# Substitutions in a minibinder against an Hsp20/alpha crystallin family protein

The target is an Hsp20/alpha crystallin family protein from a Limisphaerales bacterium: MSQGSASSPQSNNHLTKKVEPAQPVWEPNVDVYVADQCIVIKAEIAGLQRDQLEVLIEGERIIRIRGYRTDICRPPGCRFLMMNISYGPFERVVELPPGYDLTMAKAVYVNGFLQISVPPLPNTTPKNRKTKKSPTKK

The starting binder has 81 residues: GADDRWFAYFKRGEDGNQYKAPIMPFDEDNLDEILDYLEELRDDGLFRIIRMILRDAEEYADDPEVLEAIRERAEELLAEE

A model of the two together, with the target as the first chain:
């Protein structure tokens, strides 16, 4: 008989009912900019351990940043007086404009920021045209 | 810690459009994983990524022994190109 509902903000937040995704996902803040001909995605995700971050490339222009963040500094038995930092699963999807080579992307995580740099596609126009071609065999 | 610097270098996997790159700080604890990834990149013919790793290690690896190990292996593999 321990039905002490510890502060369910749900009763105050009628707008957070249902229709929510099956897995709550918070989204890191992200800036996207161009510098030194590279496009850069900069995401604010402090407090990750190495195995809590995943960066995926999907197709030719999509980068998916996902993972989960745990509160490793939380003492057991603490009482919150304010609780606004997001924890748990996160995901952010970014679609890049054409012209960038995702197969040469590089990610750096430092100081709580993830920075993904994507260089432009190489200049392949003259050679691509010359190598356009079909195998003559079946 | 948020004060560690981690790098990930991407390559496309064989079985799809989606892949996850290993994340590796340039330090002694991760050195073996870095060296293994360099060999994997060589096996895949991805020498441009090996050069990228070497350049970043030269800039960001603080431990001279870690840097030298990465440099020696990367240059050895690049000579196979």
């Amino acid at each position: 008989m321990s039905q002490g509902s510890a502060s369910s903000p749900q009763s105050n937040n009628h707008l957070t009912k249902k229709v929510e995704p099956a897995q709550p996902v918070w989204e890191p803040n992200v800036d996207v900019y161009v510098a030194d001909q590279c496009i850069v995605i900069k995401a604010e995700i402090a407090g990750l351990q190495r195995d809590q971050l995943e960066v995926l490339i999907e197709g030719e222009r999509i980068i998916r940043i996902r993972g989960y963040r745990t509160d490793i500094c939380r003492p057991p038995g603490c009482r919150f007086l304010m609780m606004n930092i997001s924890y748990g699963p996160f995901e952010r999807v970014v679609e890049l404009p054409p012209g960038y080579d995702l197969t040469m992307a590089k990610a750096v995580y430092v100081n709580g920021f993830l920075q993904i740099s994507v260089p432009p596609l190489p200049n392949t126009t003259p050679k691509n045209r010359k190598t356009k071609k079909s195998p003559t065999k079946k | 810690g948020a004060d560690d610097r981690w790098f990930a270098y991407f390559k496309r996997g064989e079985d799809g459009n989606q892949y996850k790159a290993p994340i590796m700080p340039f330090d002694e604890d991760n050195l073996d994983e870095i060296l293994d990834y360099l060999e994997e990149l060589r096996d895949d013919g991805l020498f441009r990524i090996i050069r990228m790793i070497l350049r970043d290690a030269e800039e960001y690896a603080d431990d001279p022994e870690v840097l030298e190990a990465i440099r020696e292996r990367a240059e050895e593999l690049l000579a196979e190109e």

The site spans two target segments, Leu48 to Gly59 and Asp101 to Asn111. The binder's first strand pairs with the target's backbone at Ala107 and Tyr109, while a long binder loop follows the other segment. The binder's first helix meets target Arg50, and its second covers target Met104 and Lys106. Every structure and binding outcome here is predicted by computation, not measured.

## A8G

What happens when A8G removes a methyl group from the binder's first strand?

Computed binding goes up, and the substitution is kept. Gly8 makes the same backbone hydrogen bond to target Ala107 as alanine. Binder Trp6 loses contact with target Leu53, and binder Phe10 loses a backbone bond to target Ala105, so the contacts do not explain the gain.

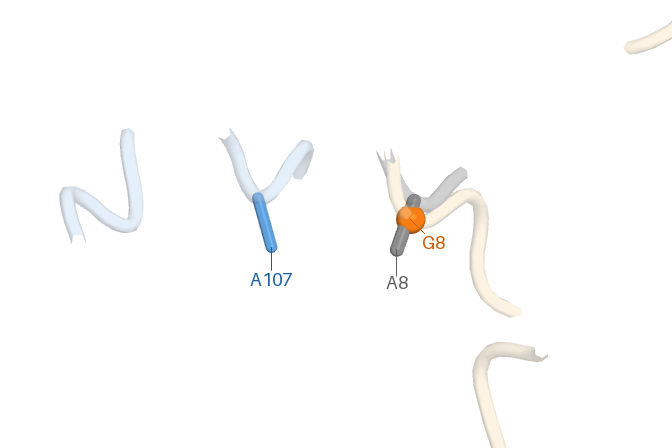
A8G beside target Ala107, with the old side chain in gray, the new residue in orange and the target in blue. Only one of the repeated predictions is pictured each time, with dashes for its possible hydrogen bonds; the discussion ignores those that don't recur across predictions.

## Q18F

How does the binder's long loop respond to Q18F?

The substitution is predicted to be very harmful. Gln18 lies against target Leu56 and Glu58, whereas Phe18 contacts target Ile57 and Thr103. It also gains a backbone hydrogen bond to Ile57 as binder Tyr19 loses one, suggesting that the ring shifts the loop out of register.

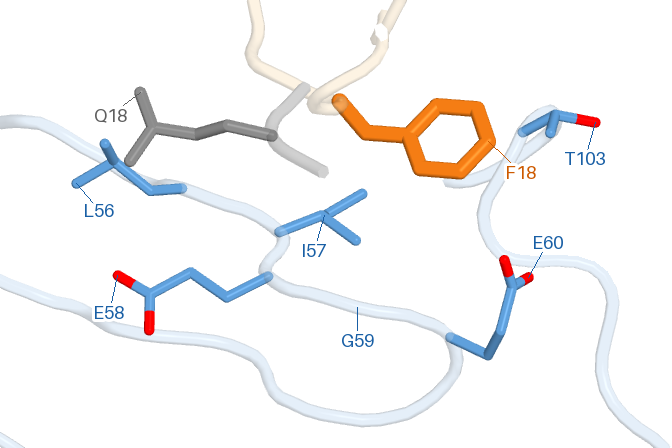
Q18F with target Leu56, Ile57, Glu58 and Thr103.

## R48M

What does R48M do in the binder's second helix?

Computed binding drops sharply. Arg48 rests against target Met104, and although methionine might seem a natural partner, the variant cannot be placed reliably on the target. There are no dependable new contacts to explain why.

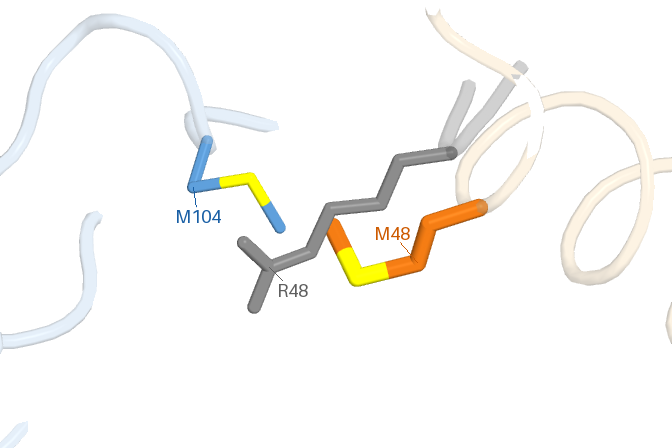
R48M near target Met104, with the variant overlaid on the earlier design's pose.

## R5Y

What comes of placing a ring just before the binder's first strand with R5Y?

It is predicted to be harmless but brings no gain, so Arg5 stays. Both side chains lie against target Val108 and Val110, which probably need a nonpolar surface more than a charge.

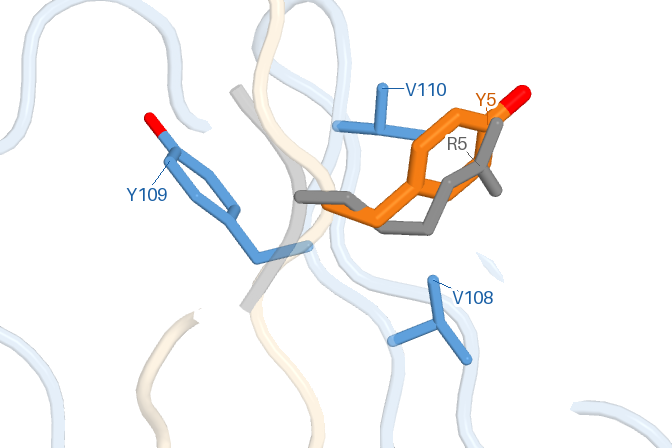
R5Y with target Val108, Tyr109 and Val110.

## M24F

Does M24F, in the binder's long loop, make a difference?

It is predicted to be helpful and joins A8G in the best design so far. Met24 has no consistent target contact, and Phe24 only grazes target Arg50. So light a touch explains little, though the ring may help settle the loop.

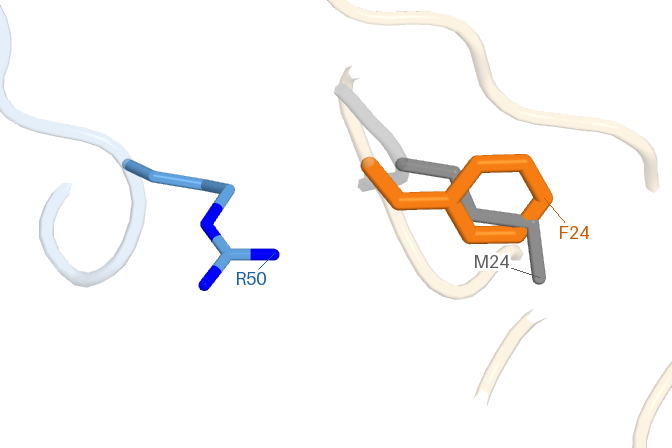
M24F beside target Arg50.

## W6V

What follows when W6V shrinks a side chain on the binder's first strand?

Computed binding goes far down. Trp6 touches target Leu48, Gln49, Arg50, Leu53 and Tyr109, while valine retains only the backbone hydrogen bond to Tyr109. Several contacts along the binder's loop also disappear. Strand pairing apparently cannot make up for the broad surface of the indole ring.

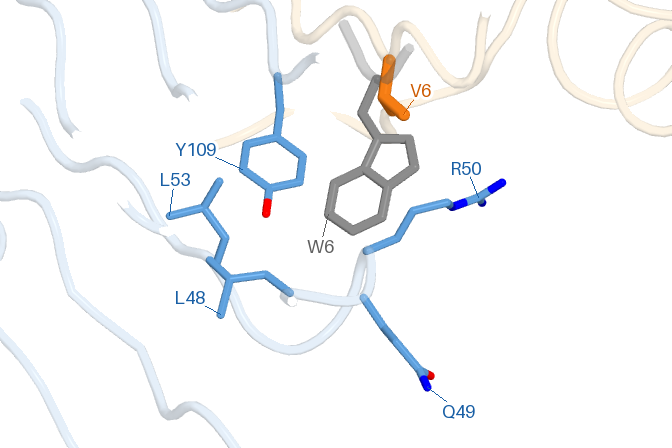
W6V with target Leu48, Gln49, Arg50, Leu53 and Tyr109.

## F24I and P25Y

How do the neighboring loop substitutions F24I and P25Y fare together?

The pair is predicted to be very harmful. Ile24 loses the light touch on target Arg50, Tyr25 lies against that arginine as proline did, and binder Ile23 leaves target Leu53. Losing proline's rigidity may reshape the loop, but neither substitution can be singled out.

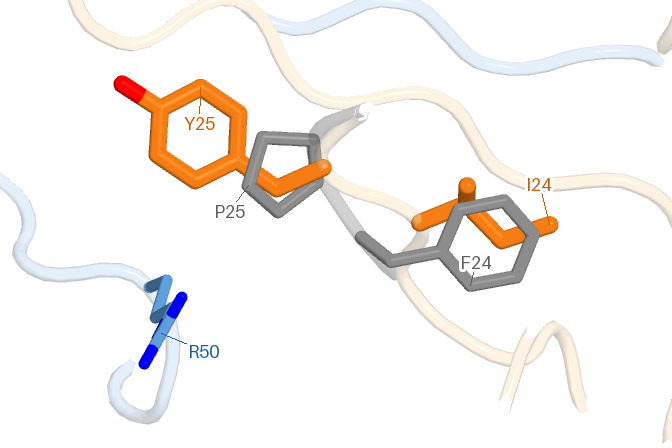
F24I and P25Y beside target Arg50.

## K20R and N30S

What is the effect of K20R in the binder's loop combined with N30S in its first helix?

Computed binding rises greatly, and both are carried forward. Arg20 keeps lysine's salt bridge to target Glu54 and now leans on target Leu56, despite approaching the positive charge of target Arg66. Ser30 preserves asparagine's hydrogen bond to target Arg50.

Binder Glu33 also gains a salt bridge to Arg50, while binder Asn17 loses its backbone bond to target Gly59. The added packing and charge pairing may explain the gain, though the credit cannot be divided between the substitutions.

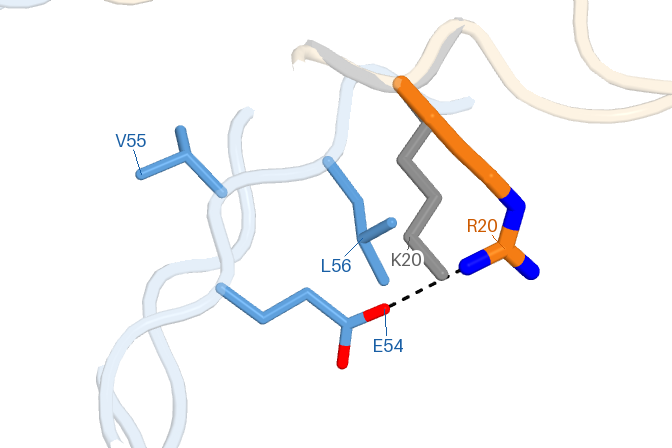
K20R with target Glu54, Val55 and Leu56.

## F24R

What if F24R puts a positive charge in the binder's loop?

This is predicted to do great harm. Where phenylalanine brushes target Arg50, Arg24 brings a like charge close, although it also forms a salt bridge with target Asp51. Arg50 loses its bonds to binder Ile23 and Glu33 and pairs with binder Asp27. That disturbance seems to outweigh the new contacts.

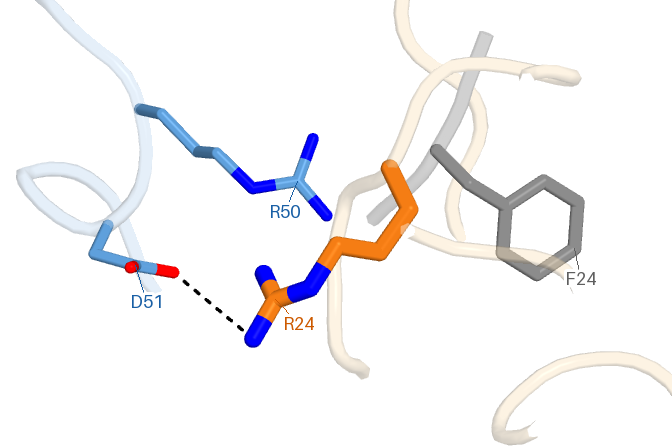
F24R with target Arg50 and Asp51.

## R5Q and F10G

What do R5Q and F10G do at opposite ends of the binder's first strand?

Together they send computed binding steeply down. Gln5 keeps contact with target Val110 but loses Val108. Gly10 gains a backbone bond to target Ala105 but gives up the ring's packing against target Val55, Ile57, Ala105, Lys106 and Ala107. Either loss could contribute.

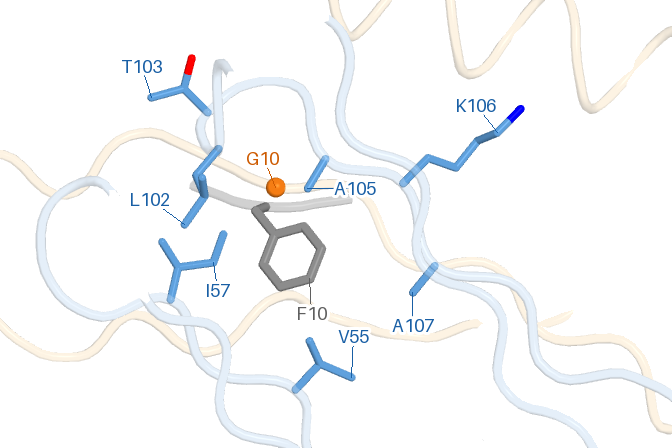
F10G with target residues including Val55, Ile57, Thr103, Ala105 and Ala107.

## F24W

How does the larger ring of F24W suit the binder's loop?

Computed binding goes down. Unlike phenylalanine, which grazes target Arg50, Trp24 finds no lasting contact. Arg50 again trades binder Ile23 and Glu33 for Asp27, so the extra bulk may disturb the arrangement around it.

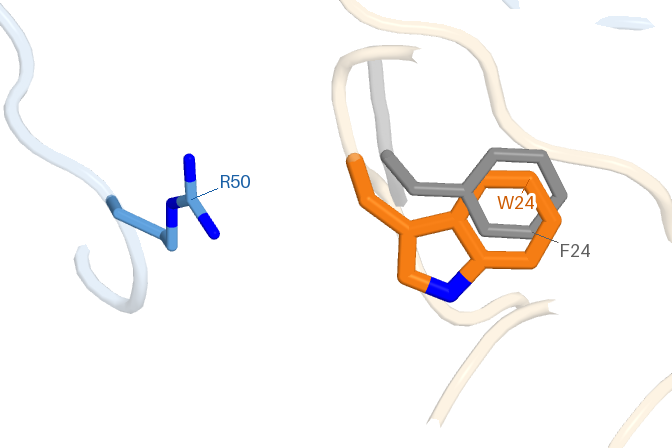
F24W beside target Arg50.

## Y9P

What happens when Y9P places proline in the binder's first strand?

The change is predicted to be severely harmful. Tyr9 lies against target Lys106, whereas the variant has no trustworthy bound position. Proline lacks an amide hydrogen and restricts the backbone, so it plausibly distorts the pairing strand as well as removing the aromatic contact.

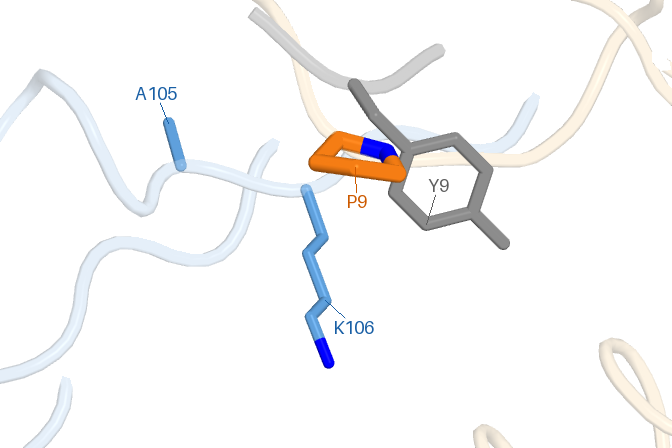
Y9P with target Ala105 and Lys106.

## F10G

What does F10G do on its own?

It is predicted to be harmful. Glycine again exchanges the ring's packing, including that against target Val55, Ile57 and Ala107, for a backbone bond to target Ala105. A new salt bridge from binder Arg12 to target Glu60 does not compensate. The decline is smaller than with R5Q included, suggesting that Gln5 adds harm in that pair.

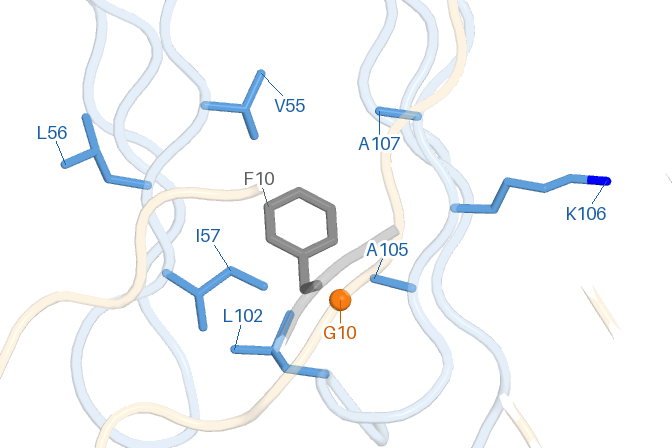
F10G with target residues including Val55, Leu56, Ile57, Ala105 and Ala107.

## Q18N and Y37L

How does the binder fare with Q18N in its loop and Y37L in its first helix?

Computed binding falls. The shorter Asn18 still touches target Glu58 but lacks glutamine's hydrogen bond to it, and binder Phe10 shifts from target Lys106 and Ala107 toward Leu56. Neither Tyr37 nor Leu37 contacts the target consistently, though that substitution could act through the binder's fold.

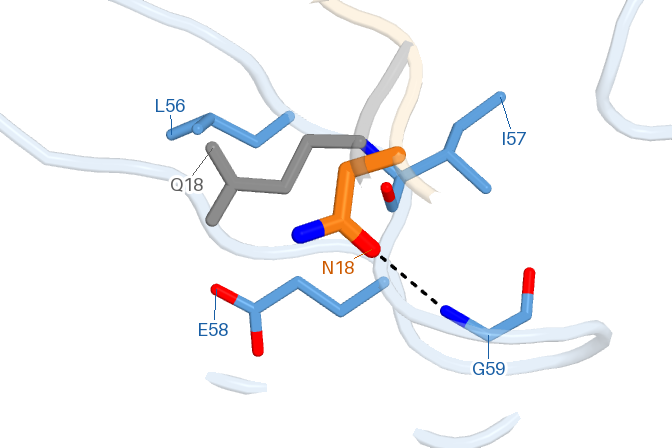
Q18N with target Leu56, Ile57, Glu58 and Gly59.

## I23V

Does trimming one carbon from the binder's loop with I23V matter?

Yes, it is predicted to be harmful. Val23 keeps the backbone hydrogen bond to target Arg50, but rests against that arginine instead of target Leu53. Isoleucine's extra reach probably secures the hydrophobic contact.

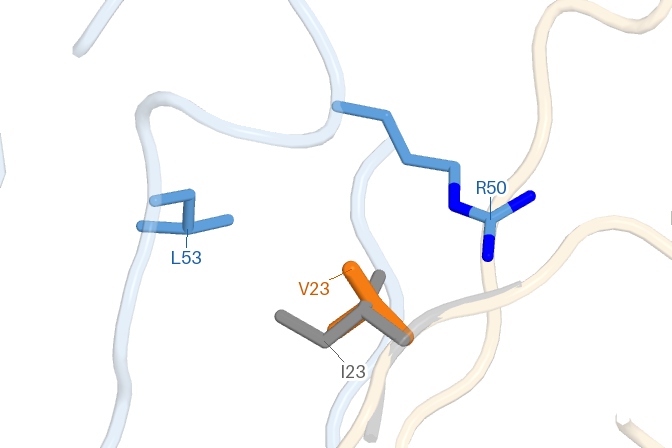
I23V with target Arg50 and Leu53.

## E33L

What results when E33L removes a charge from the binder's first helix?

There is a large drop in computed binding. Glu33 forms a salt bridge with target Arg50, while leucine makes no regular target contact. Binder Ile23 loses its bond to Arg50, and binder Met52 and Asp56 stop packing against target Lys106. Binder Asp27 pairs with Arg50 instead, but appears to be a poor replacement.

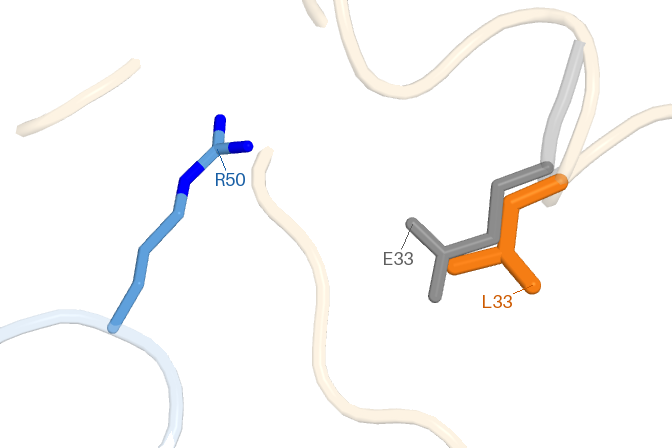
E33L beside target Arg50.

## The design with A8G, K20R, M24F and N30S

The best design overall carries these four substitutions. Its computed binding is far above that of the start, and its interface is modelled with confidence.

Its sequence is: GADDRWFGYFKRGEDGNQYRAPIFPFDEDSLDEILDYLEELRDDGLFRIIRMILRDAEEYADDPEVLEAIRERAEELLAEE

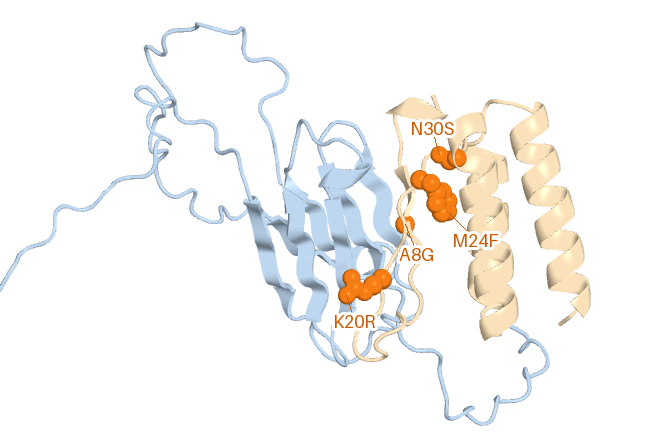
The whole complex, with the target in pale blue, the binder in pale orange and the side chains changed from the start as orange spheres.

## What does this target want from a binder?

The predictions favor a binder strand paired with target Ala107 and Tyr109, with glycine over alanine at position 8 and large aromatic side chains at Trp6 and Phe10. Binder position 5 accepts arginine or tyrosine against the target's valines. In the binder's loop, they favor Ile23 reaching target Leu53 and phenylalanine at 24, with Gln18 and Pro25 left in place.

Among polar contacts, they favor surrounding target Arg50 with binder Glu33, Ser30 and the Ile23 backbone, and pairing binder Arg20 with target Glu54, although Arg20 and Ser30 are supported only as a pair. In the second helix, they favor keeping binder Arg48 against target Met104.

They disfavor shrinking the hydrophobic anchors at binder positions 6, 10 and 23, putting proline at 9, placing arginine or tryptophan at 24, and replacing the acid at 33 with leucine.